# Mutating a nanobody against a Natranaeroarchaeum transcriptional regulator

Our target was a transcriptional regulator with a helix-turn-helix domain, from Natranaeroarchaeum.

The target sequence: MSQVGHHAPLPEGITSPRAKLVYLHIAVSGGASVQELEQTLRMSKLALFGVLDSLESAGFISQVDHRYTCKT

The starting nanobody, numbered sequentially rather than by an antibody scheme: QVQLQESGGGLVQPGGSLRLSCAASGSLSGFSRIGWYRQDPGKGRELVALIFKDGETDYAGSVKGRFTISRDNAKNTVYLEMSSLKPEDTAVYYCNAVQTRRNEPSRNFWGQGTQVTVSS

Computed backbone of the complex, before any changes:
Amino acid sequence: MSQVGHHAPLPEGITSPRAKLVYLHIAVSGGASVQELEQTLRMSKLALFGVLDSLESAGFISQVDHRYTCKT
Amino acid sequence: QVQLQESGGGLVQPGGSLRLSCAASGSLSGFSRIGWYRQDPGKGRELVALIFKDGETDYAGSVKGRFTISRDNAKNTVYLEMSSLKPEDTAVYYCNAVQTRRNEPSRNFWGQGTQVTVSS
């Protein structure tokens, strides 16, 4: 069991299972592009952008040059 | 600072049509994507339509074939043509535009929303 993957903090404000999955993947990987998330999580672009925009608006992640990272 | 303003909402009967507009205070060419979201009171926002910088579009399954997103760069305006409206489409509709910047955080711009009510 990877200690990074299972001990990455999950903020309390992330409630939907899909949003939790996206956030944890970004946290464990140290950042991800939309293409990486789409391929790894097998989510459509529309579903993925809906989740990413919600997480970003809530302050949990940010995007630079099409790459998402968790906010500290 | 780009501002977005939605309009075109209203009360319509099931099966009816509406055209929503999202007017931007600046050029649309700077956005990597523009989308329409909708939200019922007490629920999360649902992304229903996207248009990308290259003109490609995508739609939620619940609205595909009934909604069409388009843009007019000369008017700095994005449209959502909604047809065959159902009571389930009742929501506040928000326009969102995303500006991706080199070596800087992306900027998200949101409008104030326009109410669409589908009721007999």

Every structure and every effect on binding described here came from computational prediction, not from a laboratory test.

## Y59E

Against the target, the Y59E mutant was predicted to perform on a par with the starting design, our incumbent. Tyrosine and glutamate at this CDR2 position both only grazed target L46. The binder's CDR3 lost contacts with target V64 and H66, at no evident cost. We kept the tyrosine.

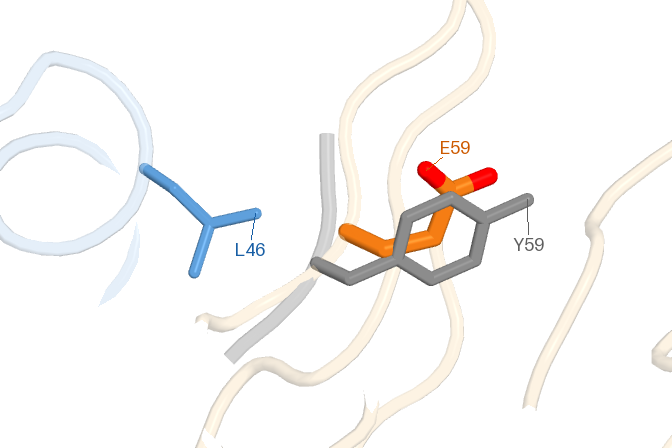
Y59E beside target L46, with the old side chain gray, the new one orange and target residues blue. Each close-up shows one of several predicted models, with close polar atoms joined by dashes; a bond that most other predictions lack is treated as absent in the text.

## R33L

Next came R33L, and modelled binding dropped sharply. In CDR1, the arginine had rested against target F49 and hydrogen-bonded to target Y68. With leucine, the binder could not be placed reliably at all. Leucine is hydrophobic enough for a phenyl ring, but it lacks arginine's reach and polar tip, which may explain the loss.

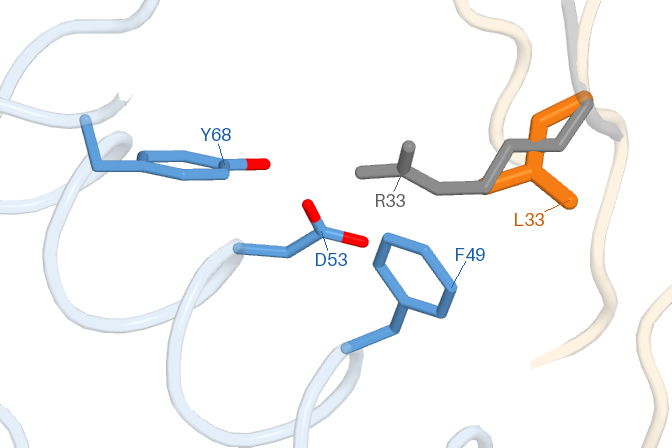
R33L laid onto the earlier design's pose, with target F49, D53 and Y68.

## L50I

With L50I in place, predicted binding stayed level. The CDR2 leucine had leaned on target F49, and isoleucine reached both F49 and L46, while binder P105 slipped off target V64. This hydrophobic face of the target's helix seemed to accept either shape, and the incumbent stood.

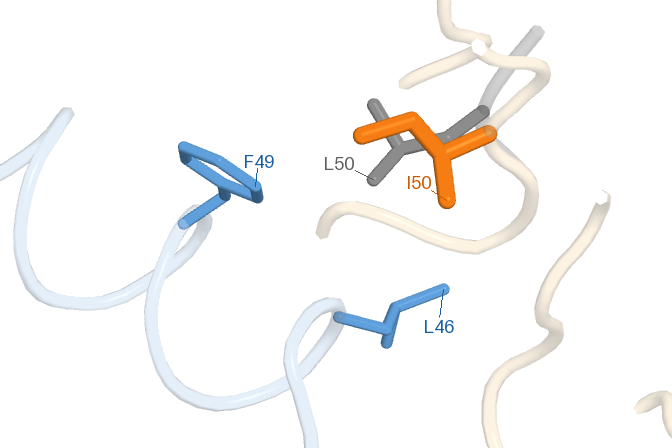
L50I with target L46 and F49.

## R33M

When R33M was applied, the hold on the target was expected to weaken greatly. Methionine is long and flexible, a fair imitation of the arginine stem that lay against target F49, but it cannot replace the hydrogen bond to target Y68. No trustworthy pose emerged, so the stem alone was probably not enough.

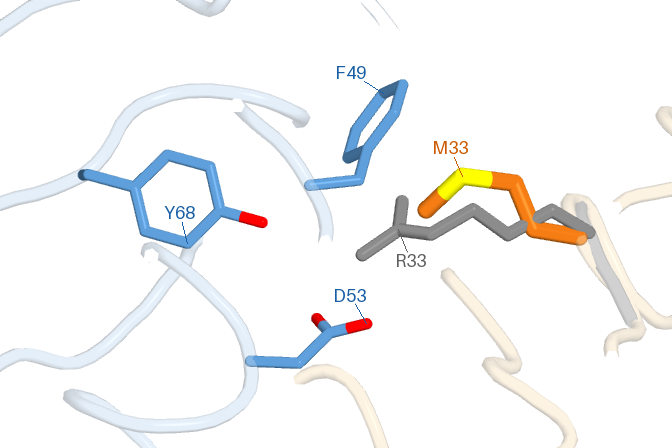
R33M laid onto the earlier design's pose, with target F49, D53 and Y68.

## R33N

The R33N mutant performed far worse than the incumbent in the prediction. Asparagine let us ask the opposite question: would a short hydrogen-bonding side chain do? Where arginine had spanned target F49 and Y68, asparagine left the binder without a dependable position. Polarity without length or charge apparently fell short too.

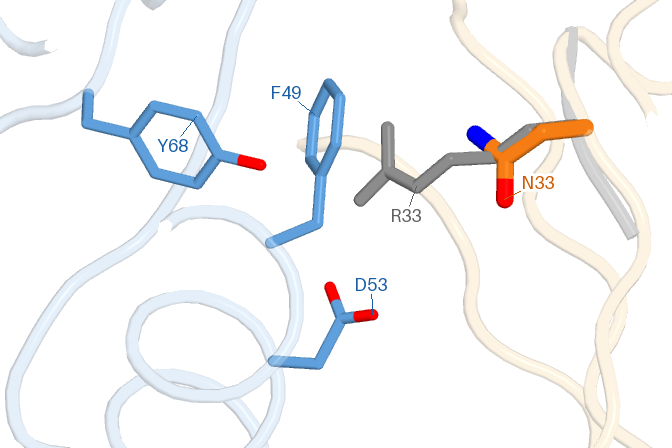
R33N laid onto the earlier design's pose, with target F49, D53 and Y68.

## D58E

With D58E, binding rose according to the model. The CDR2 aspartate had sat against target L46, whereas glutamate brushed both K45 and L46. An extra methylene may let the acid reach toward that lysine, although no salt bridge appeared. Elsewhere, binder W110 gained a hydrogen bond to target S57 and binder T100 left target H66, so the cause was not necessarily local. D58E became the incumbent.

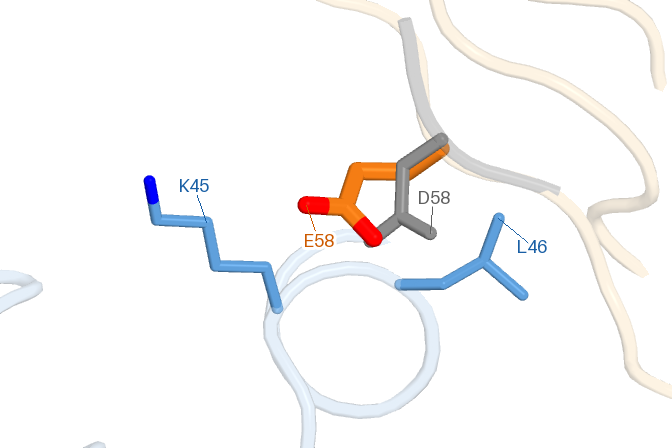
D58E with target K45 and L46.

## E104I

With E104I added, computed binding held level. This CDR3 glutamate had only skimmed target Q63, V64 and D65, and isoleucine did the same. The new W110 bond to target S57 disappeared without a clear penalty. Trading an acid for a hydrocarbon meant little here, presumably because neither was closely engaged, so we kept glutamate.

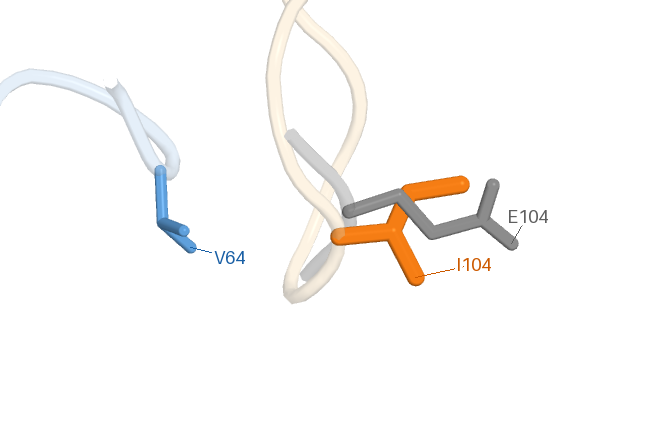
E104I beside target V64.

## R33T

Under R33T, the grip on the target was predicted to weaken drastically. In this incumbent, the arginine formed a salt bridge with target D53 as well as meeting F49 and Y68. Small, neutral threonine gave no credible pose. All the replacements had removed the positive charge, so pairing with D53 offered a plausible common explanation.

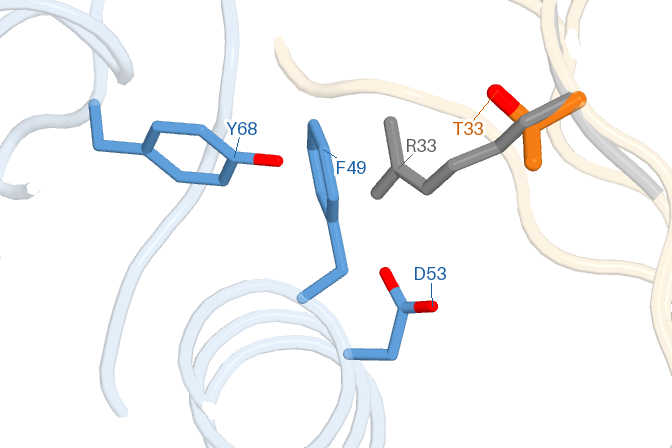
R33T laid onto the earlier design's pose, with target F49, D53 and Y68.

## E58G

Against the target, the E58G mutant was modelled to perform worse than the incumbent. Glutamate's contacts with target K45 and L46 had looked light, yet with glycine the binding pose became uncertain. Glycine removes the acid and also loosens the backbone, and either could have contributed. Glutamate stayed.

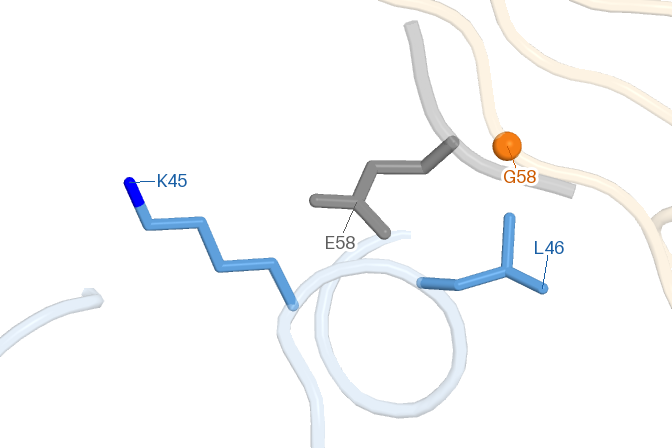
E58G with target K45 and L46.

## Y59F

We came to Y59F, and predicted binding held steady. Without its hydroxyl, the ring still made only glancing contact with target L46. Hydrogen bonds from binder N108 to target E56 and from binder W110 to target S57 dropped out, with little consequence. As with Y59E, the position looked peripheral, and the incumbent remained.

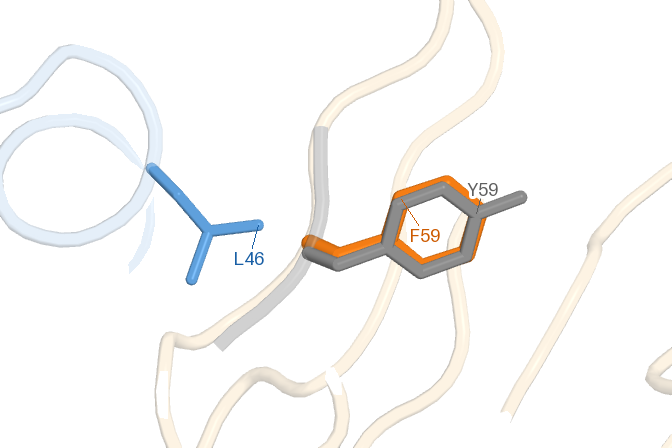
Y59F beside target L46.

## E104D

With E104D in place, binding was expected to stay about the same. The shorter acid still grazed target Q63 and V64 but no longer reached D65, and neighbouring binder N103 lost its backbone hydrogen bond to D65. Position 104 again seemed to contribute little, and the mutation was not carried forward.

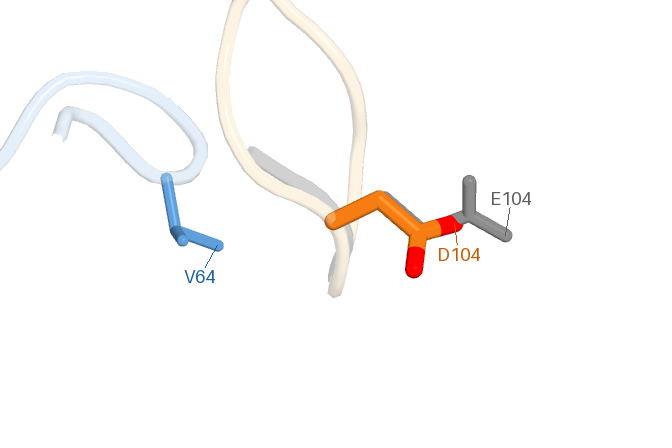
E104D beside target V64.

## L50H

When L50H was applied, the modelled association weakened severely. In the incumbent, leucine nestled against both target L46 and F49, while the histidine mutant found no convincing pose. Since isoleucine had been tolerated, the likely problem was pressing a flat, polar ring into a patch suited to aliphatic side chains.

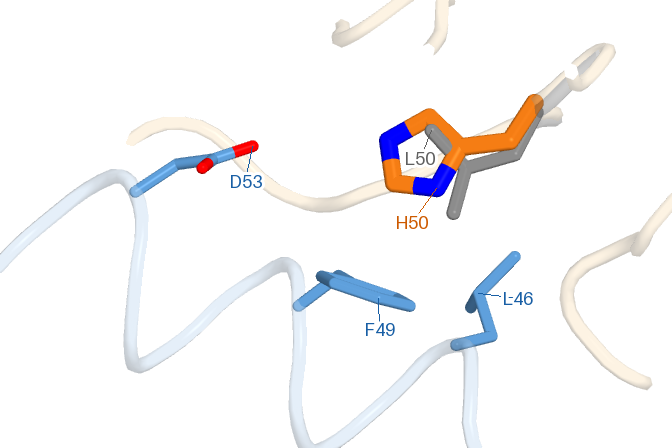
L50H laid onto the earlier design's pose, with target L46, F49 and D53.

## F52N

The F52N mutant was predicted to fare worse than the incumbent. The CDR2 phenylalanine had lain against target F49, but asparagine kept no consistent contact with the target. Binder R33 also lost its hydrogen bond to target Y68. A small amide probably gave F49 too little hydrophobic cover, and we retained phenylalanine.

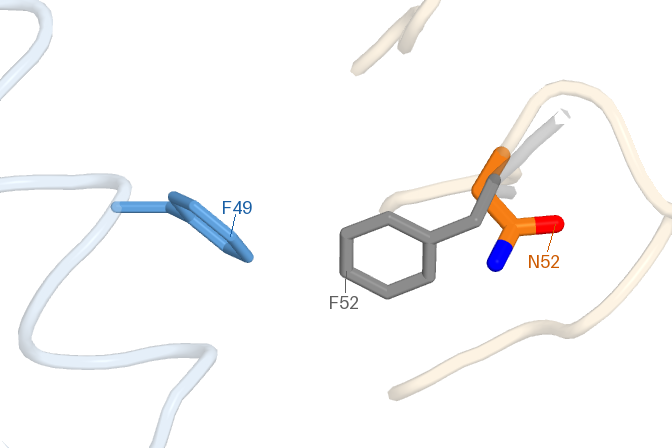
F52N beside target F49.

## L50I on the D58E background

We revisited L50I, now alongside E58, and binding again held steady in the model. Both leucine and isoleucine contacted target L46 and F49, and the binder's framework Y37 gained packing against target D53. Moving the side chain's branch point seemed immaterial in either background, so leucine stayed.

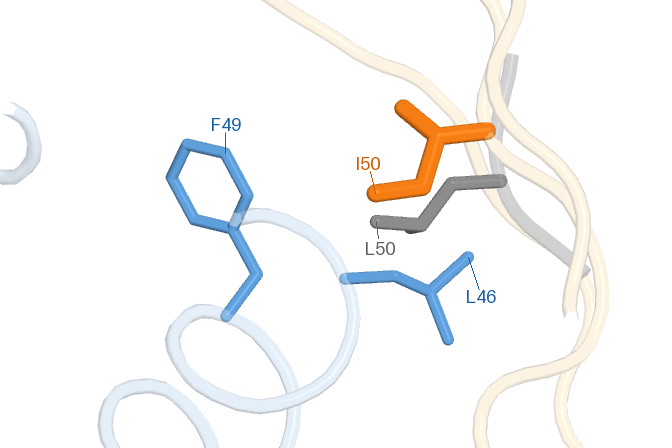
L50I on the D58E background, with target L46 and F49.

## N108H

With N108H in place, predicted binding rose sharply. The CDR3 asparagine had hydrogen-bonded to target E56. Histidine preserved that bond and also settled against target D53, a turn away on the same helix. An imidazole plausibly suits this acidic pair, being compact, able to donate hydrogen bonds and capable of taking a positive charge.

The gain came despite losses elsewhere: the bonds from binder R33 to target Y68 and binder W110 to target S57, and the packing of binder S106 against target Q63. The Y68 bond was therefore probably not what made arginine so valuable. The design carrying D58E and N108H became the incumbent.

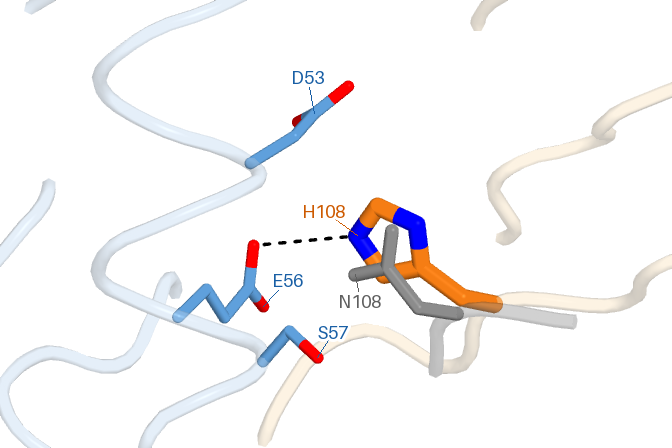
N108H with target D53, E56 and S57.

## S106G

When S106G was applied, the interaction was expected to weaken. This CDR3 serine had paired backbone to backbone with Q63, on a target strand, and made further hydrogen bonds to that residue's backbone and side chain. Glycine kept only the backbone pairing. The hydroxyl likely helped fasten the loop, and glycine's flexibility may have added to the cost. Serine stayed.

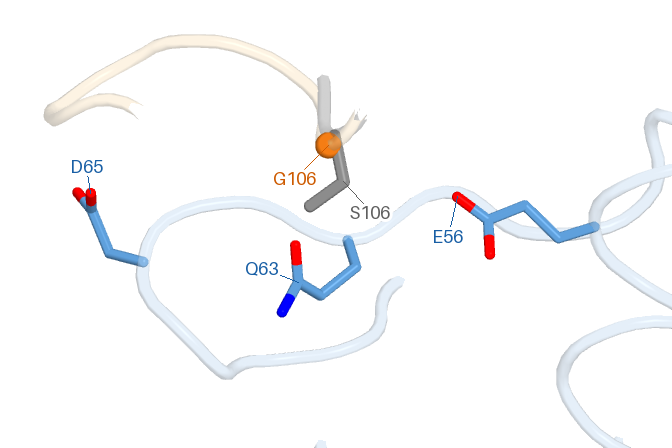
S106G with target E56, Q63 and D65.

## H108Y

Against the target, the H108Y mutant performed far worse than the incumbent in the model. Tyrosine contacted both target D53 and E56, but its hydrogen bond went to D53, where histidine's had gone to E56. Those contacts alone did not explain so large a fall. Perhaps the bigger ring fitted poorly, or crowded an aspartate that binder R33 also used. We kept histidine.

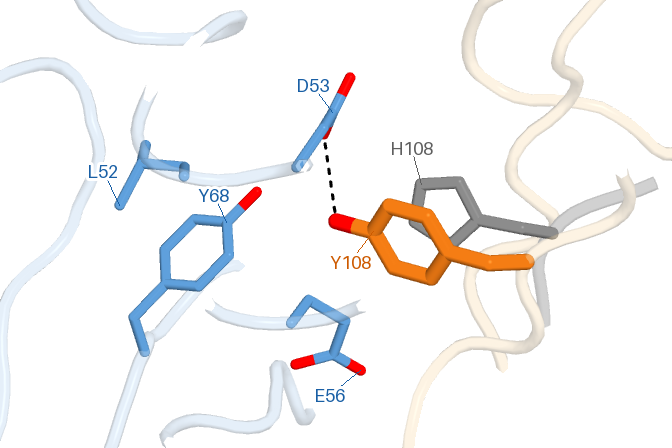
H108Y with target L52, D53, E56 and Y68.

## F52L

With F52L, computed binding rose. Phenylalanine had pressed against target K45 and F49, whereas leucine touched them only lightly. Meanwhile, binder E58 gained hydrogen bonds to the backbone of target K45 and L46, though it also came near the like-charged target E38. A smaller hydrophobic side chain may have let CDR2 settle more favorably, while keeping the contact with F49 that asparagine had lost. This mutant became the incumbent.

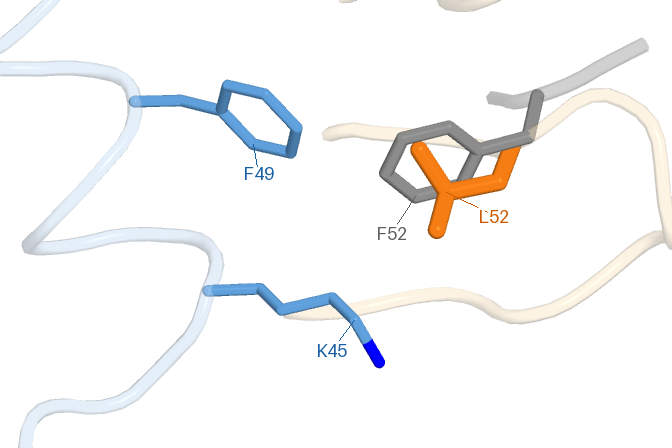
F52L with target K45 and F49.

## The design with F52L, D58E and N108H

That incumbent was the best design overall, with a confidently modelled interface and predicted binding far better than at the start.

Its sequence: QVQLQESGGGLVQPGGSLRLSCAASGSLSGFSRIGWYRQDPGKGRELVALILKDGETEYAGSVKGRFTISRDNAKNTVYLEMSSLKPEDTAVYYCNAVQTRRNEPSRHFWGQGTQVTVSS

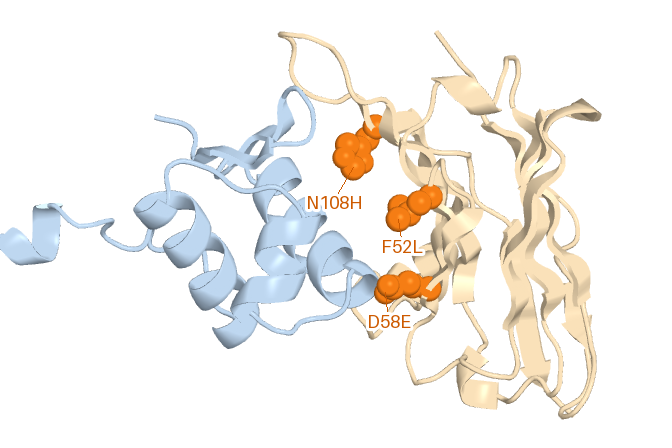
The whole final complex, with the target pale blue, the binder pale orange and the side chains changed by F52L, D58E and N108H as orange spheres.

## What this target wants from a binder

The predictions favored hydrophobic cover for the target's helix at L46 and F49. Binder L47 and L50 supplied it, with isoleucine equally acceptable at 50 and leucine preferred to phenylalanine at 52. Beside that patch, they favored glutamate at binder 58, bonded to the backbone of target K45 and L46. The binder's own E56, never mutated, formed a salt bridge with K45.

At the acidic stretch of the helix, the predictions favored arginine at binder 33, bridging target F49 and D53, and histidine at 108, meeting target D53 and E56. Binder Y37 also hydrogen-bonded to D53, though it went untested. Along the target's strand and loop, serine was preferred at binder 106 to hold Q63, with binder T100 against D65 and H66 and the backbone of binder R101 paired with D65.

Binder positions 59 and 104 tolerated the changes tried. What the predictions argued against was a neutral replacement for R33, a polar residue at 50 or 52, glycine at 58 or 106, and the bulk of tyrosine at 108.